# A nanobody against a HIT family protein

The surface in question belonged to a HIT family protein from Actinomycetota. It consisted mostly of loops, with a patch of aromatic side chains bordered by charged residues and prolines. A nanobody covered it with CDR3, CDR2 and part of its framework.

Target sequence: MADVPVPAGCYSCSISARLGALPVRDATWVEGGWYLAHNFEGGLPGWFVLVPQRHVLALDELTEAEGEAMGRLLVRVTAALRAVVGCTKTYTLLLAEKPGFAHLHVHVVPRMPDLPPDRVGPRIFGYADDEPVAERERDRISGLVRDHLASH

Starting nanobody: QVQLQESGGGLVQAGGSLRLSCTVSGRIDDTDTMGWFRQAAGKGREFVAAMKWSGRIIYHTDSVKGRFTISKDSAKNTMYLQMNSLKPEDTAVYYCAHYPGSSLFGLGDGDVNWGQGTQVTVSS

Here is the predicted structure of the unmutated complex.
């Protein structure tokens, strides 16, 4: 694992370097070595990613402290999503295998009560083909999620 | 597997414009993503803009919004980055990238293909 080549152009590292200067949609929350951001791709509002600031490629490369923080954050983030967008459940997925985007990121995806059957489960990634959620809407949702996290 | 060739970099005064080109050899599906990255000296590589080959723009980083425009010419199999109102902070090597498959983050196979980069230098 320490010998795995870091691909040129790690998107997540570029975000980690700029967290203090980013809009709320790209830096919704920072805690315990992690940041939370709204997915910029696709048409499902409230789809977030939870990302370690350190360049980590796989779950087993996390420190114990990073893993503990991830667990606490996932509980709080999923509760915030439920409150903000009204999902009945969340999907949590970790793939992180594409070059440039292989830096570990955990998808936290709102399972809305009325999803079309062809968008349920792993098919949720079909939303990447839809028009992206407008930046203003991503900012609105991200602001509400941030506010929930700050008060709970 | 596709190959990418950037062109159009150079030296320009602040406030000026440049258009970068990325010519792609090989097949590109409409659901594939094409993107521009940049890397300033001593810094990490920054994602600048992306579009689906269908023509849908999916991302511009905030620092370039309103100034840079990603586009394509399907007949020439070429992606462009039009850079206006250039600032010294835009000085970087600019790379194009091709992502086979429907999502930057999700399920799908294929290696990302990178160009060699083109230097953009913006003098004050």
């Amino acid at each position: 694992m320490a010998d795995v080549p870091v691909p040129a152009g790690c998107y997540s590292c570029s975000i980690s370097a700029r967290l203090g200067a980013l809009p709320v949609r790209d830096a919704t929350w920072v805690e315990g070595g992690w940041y939370l951001a709204h997915n910029f791709e696709g048409g499902l509002p409230g789809w977030f990613v939870l990302v370690p600031q350190r360049h980590v490629l796989a779950l087993d490369e996390l420190t114990e402290a990073e893993g503990e923080a991830m667990g606490r954050l996932l509980v709080r983030v999923t509760a915030a999503l439920r409150a903000v967008v009204g999902c009945t459940k969340t999907y949590t997925l970790l793939l992180a295998e594409k070059p440039g985007f292989a830096h570990l990121h955990v998808h936290v995806v709102p399972r809305m009560p009325d999803l079309p059957p062809d968008r349920v489960g792993p098919r949720i990634f079909g939303y990447a083909d839809d028009e992206p959620v407008a930046e203003r809407e991503r900012d609105r949702i991200s602001g509400l999620v941030r506010d929930h996290l700050a008060s709970h | 597997q596709v190959q990418l060739q950037e062109s159009g970099g150079g030296l320009v005064q602040a406030g000026g414009s440049l258009r970068l080109s990325c010519t792609v050899s090989g097949r590109i599906d409409d659901t594939d993503t094409m993107g521009w990255f940049r890397q300033a000296a001593g810094k990490g590589r920054e994602f600048v803009a992306a579009m689906k080959w269908s023509g849908r723009i999916i991302y511009h980083t905030d620092s370039v919004k309103g100034r840079f425009t990603i586009s394509k010419d399907s007949a020439k199999n070429t992606m462009y980055l039009q850079m206006n109102s250039l600032k010294p902070e835009d000085t970087a090597v600019y790379y194009c990238a091709h992502y086979p498959g429907s999502s930057l983050f999700g399920l799908g196979d294929g290696d990302v293909n990178w160009g060699q980069g083109t230097q953009v230098t913006v003098s004050s």

All structures and binding outcomes here came from computer prediction, with nothing measured. A script chose the mutations, making each nanobody variant from the working design, the best so far. Numbering runs sequentially along each chain and follows no antibody scheme.

## The tip of CDR3

The first variant was p.Arg56Lys + p.Leu104Trp. In CDR2, Arg56 had rested on target Asp130, Glu131 and Pro132, while CDR3's Leu104 lay against target Phe40, Glu41 and Phe101. Predicted affinity stood far below that of the working design. No reliable pose emerged; tryptophan may have been too bulky, though the lysine could also have contributed.

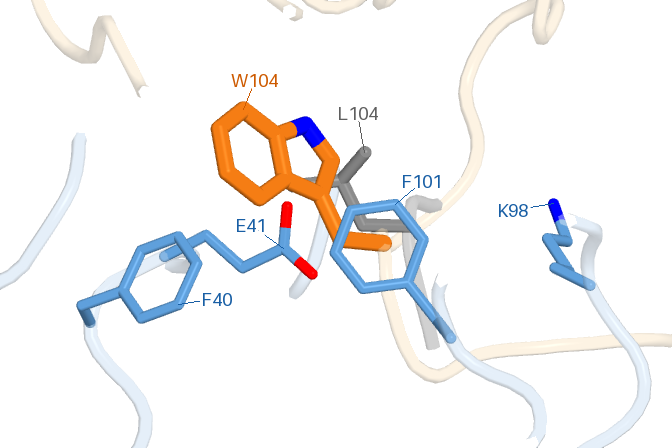
p.Leu104Trp beside target Phe40, Glu41 and Phe101, with the old side chain gray, the new one orange and target residues blue. Throughout, dashed lines are the polar contacts of just the one model drawn; the text counts only contacts that most of the models share.

Next came p.Phe105Leu + p.Gly108Asn in CDR3. Phe105 had nestled among target Phe40, Glu41, Phe101, His105 and His107, and Gly108 grazed target Glu97 and Lys98. Modelled binding trailed the working design's. The pose was uncertain, perhaps because leucine cannot match a flat ring among aromatic neighbors.

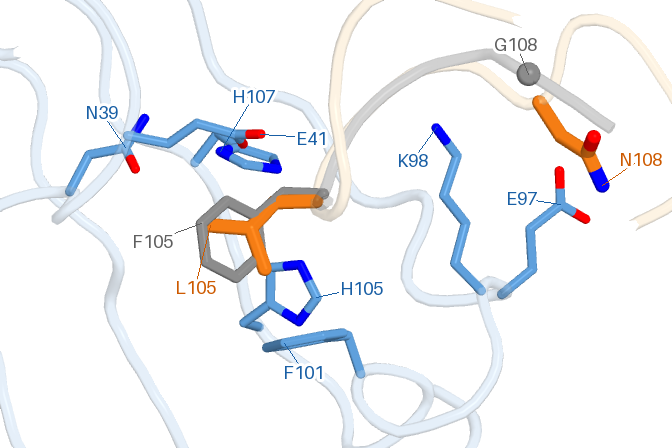
p.Phe105Leu + p.Gly108Asn near target Glu97, Phe101, His105 and His107.

p.Lys52Phe + p.Phe105Asp replaced the same ring, along with a CDR2 lysine salt-bridged to target Glu41. Compared with the working design, it showed a large predicted loss of affinity. It found no dependable placement, and either the missing bridge or a charge in the aromatic pocket could explain that.

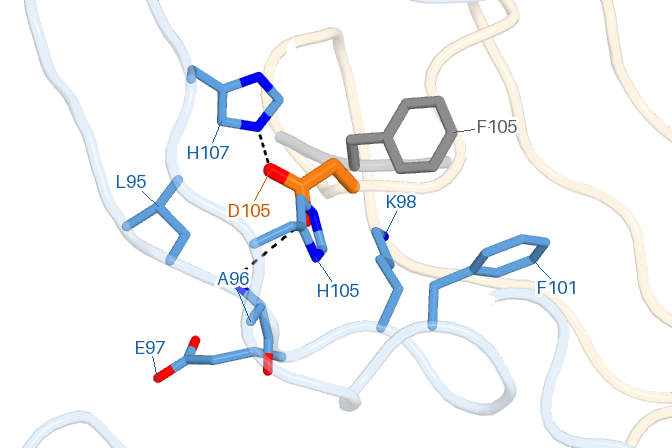
p.Phe105Asp among target Phe101, His105 and His107.

p.Leu104Val + p.Gly108Arg shortened the leucine on target Phe40 and Phe101 and replaced the glycine near target Lys98. Computed affinity rose above the working design's, and both mutations were kept. Val104 retained a backbone hydrogen bond to target Glu41 and contact with Phe101, while Arg108 made a backbone hydrogen bond with target Lys98. That added anchor may have helped, but neither mutation was tested alone.

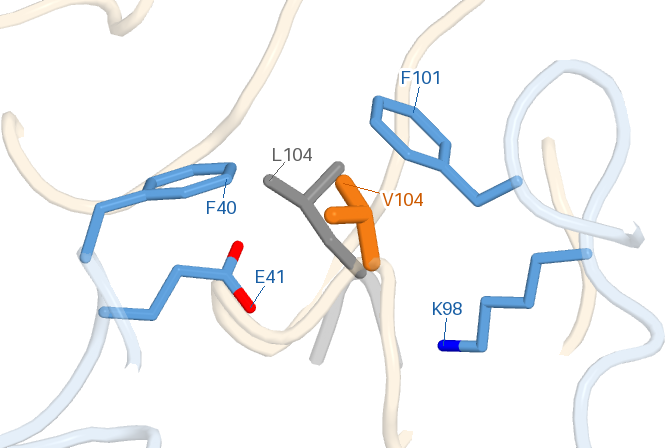
p.Leu104Val beside target Phe40, Glu41 and Phe101.

## CDR2 and the flanks of the tip

In p.Tyr59Ala + p.Ser102Thr, the CDR2 tyrosine had covered target Gly9, Cys10, Tyr11 and Ser14, hydrogen-bonding to the Cys10 backbone. The CDR3 serine had hydrogen-bonded to target Ala128 and Asp129. Predicted binding fell far behind the working design's. The complex was poorly defined, plausibly because alanine left the tyrosine's broad footprint empty.

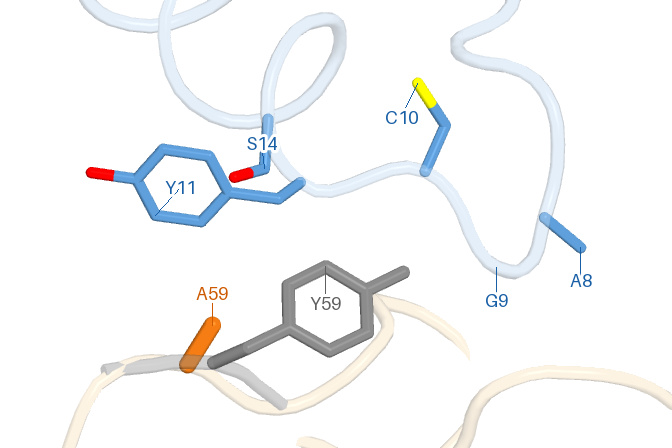
p.Tyr59Ala overlaid on the earlier pose, by target Gly9, Cys10, Tyr11 and Ser14.

p.Phe105His + p.Leu107Arg altered the ring in the aromatic pocket and a CDR3 leucine resting on target Leu95. Against the working design, modelled affinity dropped sharply. No trustworthy pose remained, and making two hydrophobic contacts polar at once may have been too much.

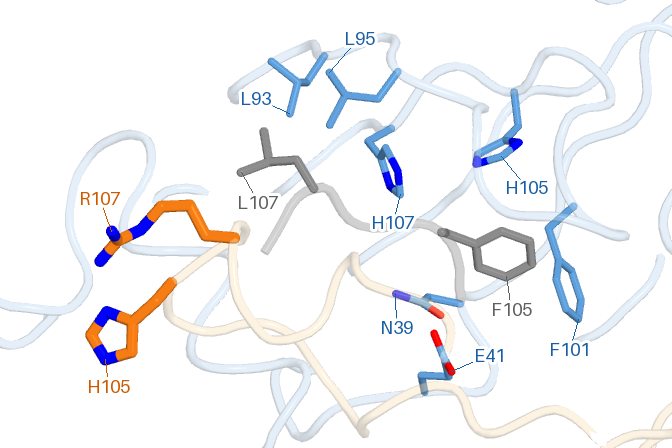
p.Phe105His + p.Leu107Arg overlaid on the earlier pose, near target Leu95, Phe101 and His107.

p.Tyr99His + p.Ser102Gly removed the serine's hydroxyl near target Asp129 and changed a CDR3 tyrosine that lay on target Lys98 and Phe101 and hydrogen-bonded to the Pro99 backbone. Expected affinity ended far below the working design's. The binding geometry was unresolved, but histidine's shorter reach was one possible cause.

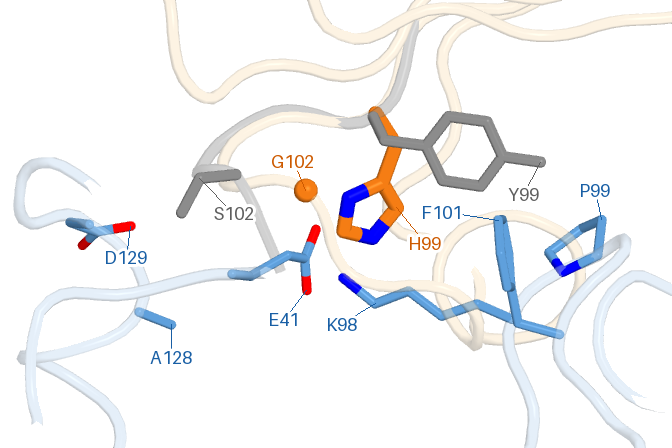
p.Tyr99His + p.Ser102Gly overlaid on the earlier pose, near target Pro99, Phe101 and Asp129.

p.Ser102Ala + p.Gly106Lys changed that serine again, plus a CDR3 glycine skimming target Leu95, Lys98 and Phe125. Computed binding lagged far behind the working design's. The nanobody had no settled position; a long cation may have fitted badly so near target Lys98.

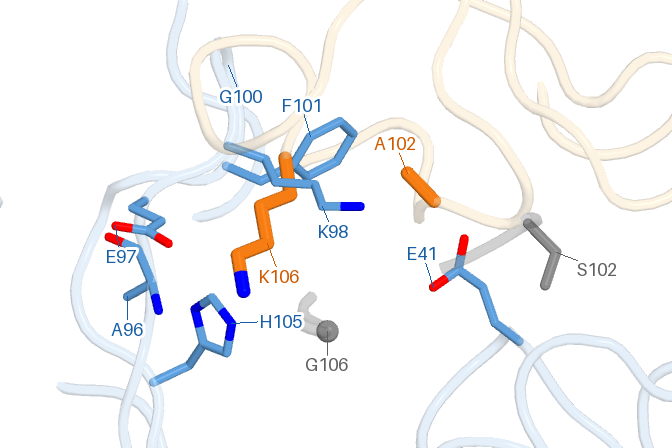
p.Ser102Ala + p.Gly106Lys overlaid on the earlier pose, near target Glu41, Glu97 and Lys98.

p.Gly101Lys + p.Gly106Arg replaced two CDR3 glycines, the first just brushing target Asp129 and the second near target Lys98. Relative to the working design, predicted affinity suffered a large loss. No credible pose appeared. Glycines permit tight turns, which the loop may have needed even where it made little contact.

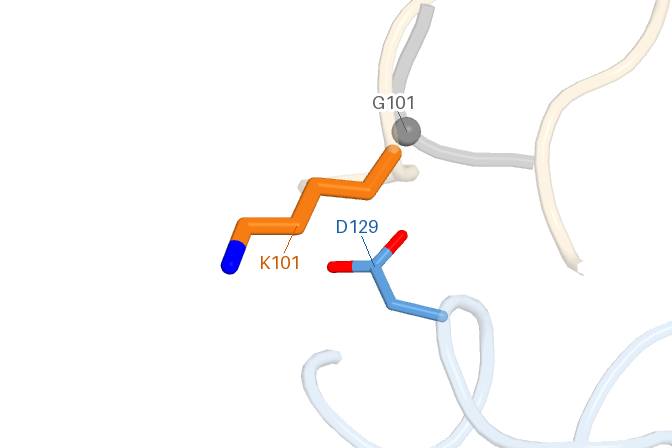
p.Gly101Lys beside target Asp129.

p.Val104Thr + p.Arg108Trp changed the valine on target Phe101 and the arginine bonded to target Lys98. Modelled affinity sat far below the working design's. Without a convincing pose, a hydroxyl on a hydrophobic contact and a bulky ring at a charged edge were both suspects.

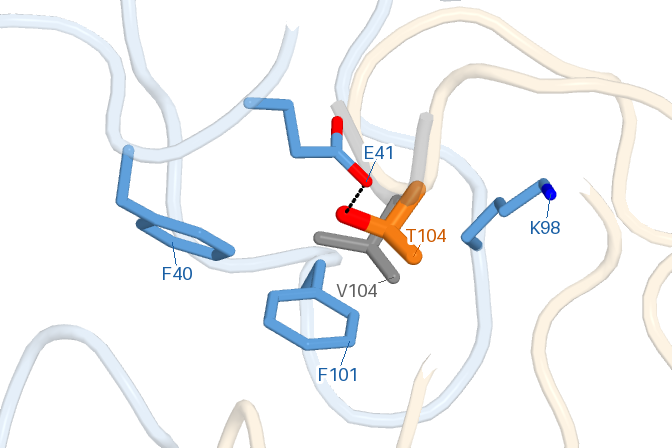
p.Val104Thr near target Phe40, Glu41 and Phe101.

p.Tyr59Arg + p.Pro100Arg + p.Val104Ile replaced the tyrosine over target Tyr11, a CDR3 proline with no steady contact, and the valine on target Phe101. Predicted binding trailed the working design's by a wide margin. The docking was unreliable, possibly because the tyrosine's ring or the proline's stiffness was gone.

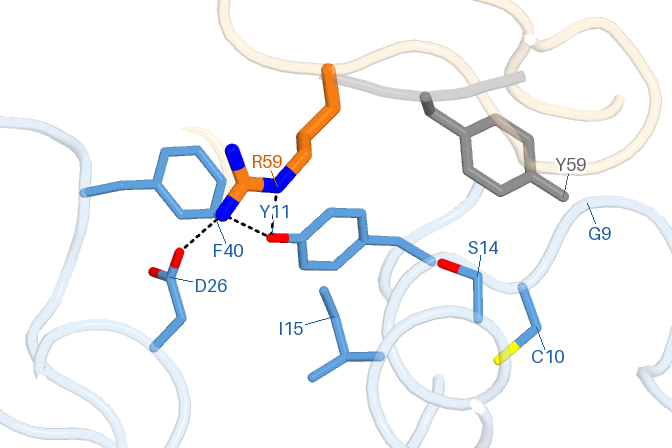
p.Tyr59Arg near target Cys10, Tyr11 and Ser14.

## The charged rim

In p.Arg56Ile + p.Val104Leu + p.Leu107Gln, the arginine had touched target Phe40 and sat near the like charge of target Arg138. The valine and leucine had contacted target Phe101 and Leu95, respectively. Compared with the working design, the variant showed a large computed gain in affinity and took its place.

The pose shifted. Ile56 lay on target Asp130, Glu131 and Pro132, the restored Leu104 reached target Phe40 as well as Phe101, and Gln107 only grazed the target. Framework Phe47 moved onto target Tyr11 and Phe40. Less repulsion and fuller hydrophobic packing probably helped, though the credit could not be divided.

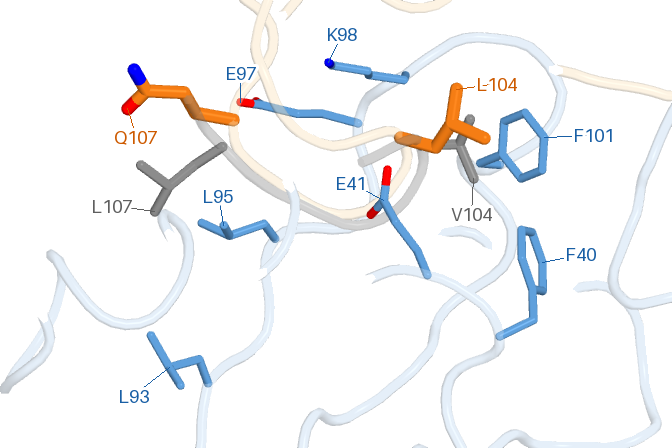
p.Val104Leu + p.Leu107Gln near target Phe40, Leu95 and Phe101.

p.Gln107Phe + p.Arg108Leu changed the glutamine skimming target Leu95, Glu97 and Lys98, and the arginine that now touched target Pro99 and made a backbone hydrogen bond with Glu97. Predicted affinity fell far below the working design's. No firm pose was found; two greasy side chains may have suited this charged loop poorly.

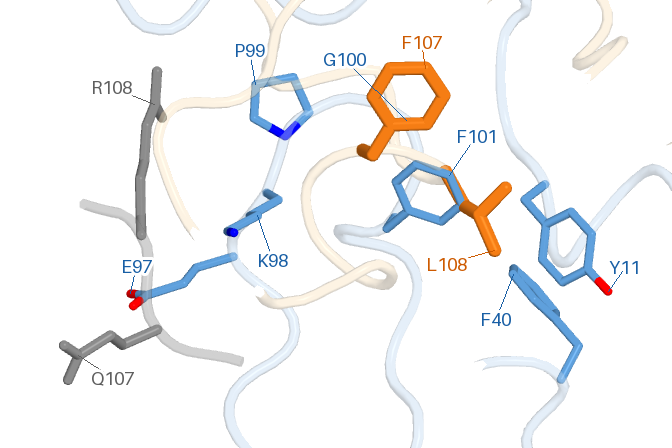
p.Gln107Phe + p.Arg108Leu overlaid on the earlier pose, near target Glu97, Lys98 and Pro99.

p.Ser102Gly + p.Val112Thr altered a serine that by now only brushed the target around Asp129, and a CDR3 valine on target Pro99. Modelled binding surpassed the working design's, and the pair was carried forward. Thr112 stayed on target Pro99 and Gly102 made little contact, but binder Ser103 reached target Phe125 and binder Phe105 gained target Tyr11. Glycine may have let the loop settle. Its earlier poor showing had come alongside p.Tyr99His, when the serine still made hydrogen bonds.

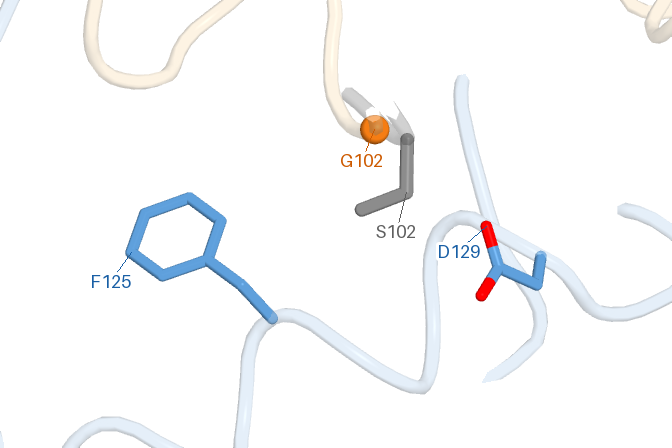
p.Ser102Gly near target Phe125 and Asp129.

In p.Ile57Arg + p.Gly106Ala, the CDR2 isoleucine had scarcely touched target Pro132, and the glycine shared a backbone-to-backbone hydrogen bond with target Glu97. Beside the working design, the variant showed a steep predicted loss of affinity. Arg57 remained marginal. Ala106 met target Phe125, but the Glu97 bond vanished, as did bonds from binder Gln107 and Asp109 to target Lys98. Even a methyl group, it seemed, could displace this stretch.

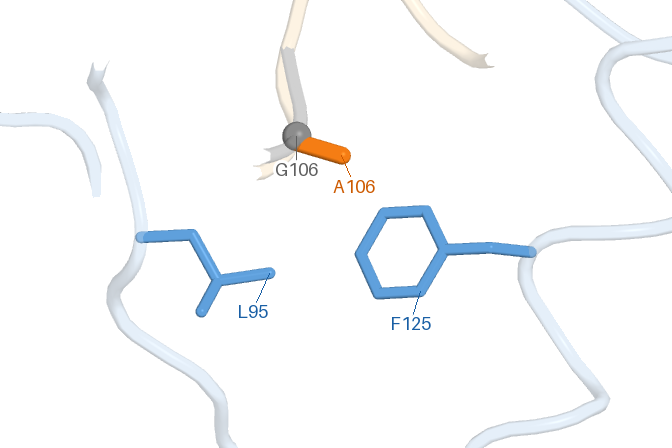
p.Gly106Ala beside target Leu95 and Phe125.

p.Leu104Val + p.Phe105Tyr + p.Thr112Tyr changed the leucine on target Phe101, the threonine on target Pro99, and the pocket phenylalanine, which had backbone hydrogen bonds with target His105 and His107. Computed affinity stood far below the working design's. The pose was indeterminate. Valine had been tolerated before, which made crowding by either tyrosine the likelier cause.

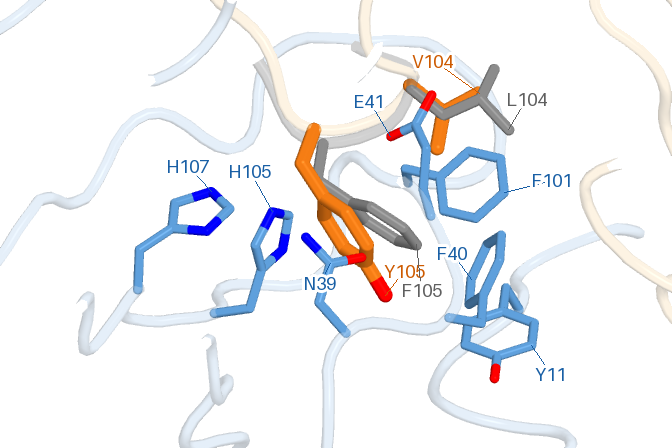
p.Leu104Val + p.Phe105Tyr among target Phe40, Phe101, His105 and His107.

p.Tyr99His + p.Arg108Ala replaced the tyrosine hydrogen-bonded to the backbone of target Pro99 and the arginine bonded to target Glu97. Predicted binding fell well short of the working design's, a large loss. His99 still touched target Lys98 and Phe101, but both bonds disappeared, along with backbone bonds made by binder Gly106 and Gln107. Either mutation could have loosened the grip on this loop.

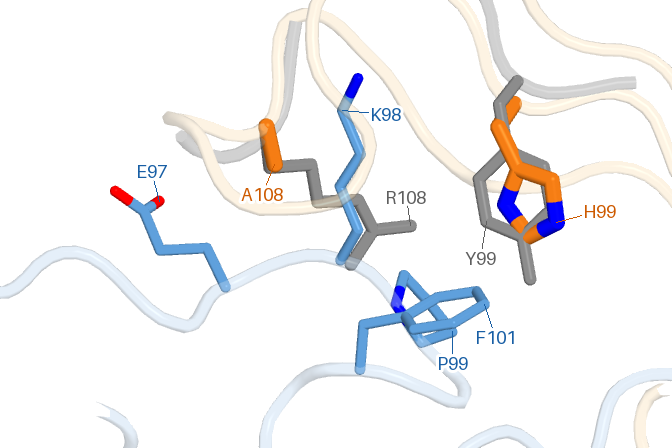
p.Tyr99His + p.Arg108Ala near target Glu97, Lys98, Pro99 and Phe101.

## The whole interface

The best design differed from the start by p.Arg56Ile + p.Ser102Gly + p.Leu107Gln + p.Gly108Arg + p.Val112Thr. It was predicted to bind far better, with a confidently modelled interface.

Final nanobody: QVQLQESGGGLVQAGGSLRLSCTVSGRIDDTDTMGWFRQAAGKGREFVAAMKWSGIIIYHTDSVKGRFTISKDSAKNTMYLQMNSLKPEDTAVYYCAHYPGGSLFGQRDGDTNWGQGTQVTVSS

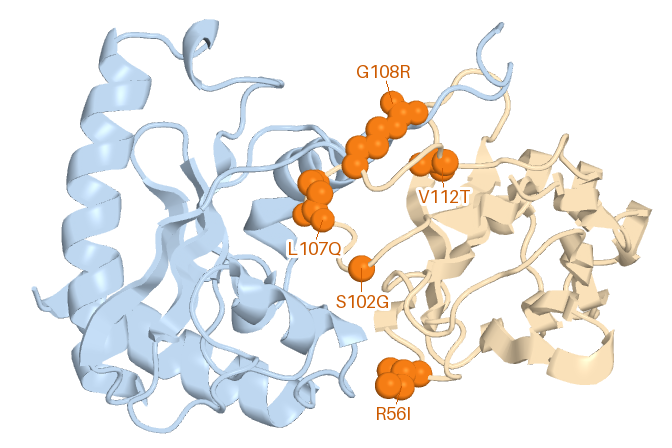
The final complex, with the target pale blue, the binder pale orange and side chains that differ from the start as orange spheres.

Because mutations always came in groups, preferences at single positions were inferences. The predictions favored a hydrophobic center: binder Phe105 among target Tyr11, Phe40, Phe101, His105 and His107, with a medium aliphatic residue such as Leu104 beside it. Binder Phe47, Tyr59 and Tyr99 supplied further rings around that patch.

Along target Glu97 and Lys98, the predictions favored backbone hydrogen bonds from binder Gly106 and the polar Gln107 and Arg108, plus a salt bridge from Asp109. Elsewhere on the binder, they favored uncharged Ile56 against target Pro132, flexible Gly102 and small Thr112. The changes to avoid, by the same predictions, were replacing binder Phe105, Tyr59 or Tyr99, adding any side chain at binder position 106, and putting large hydrophobic residues on the charged rim.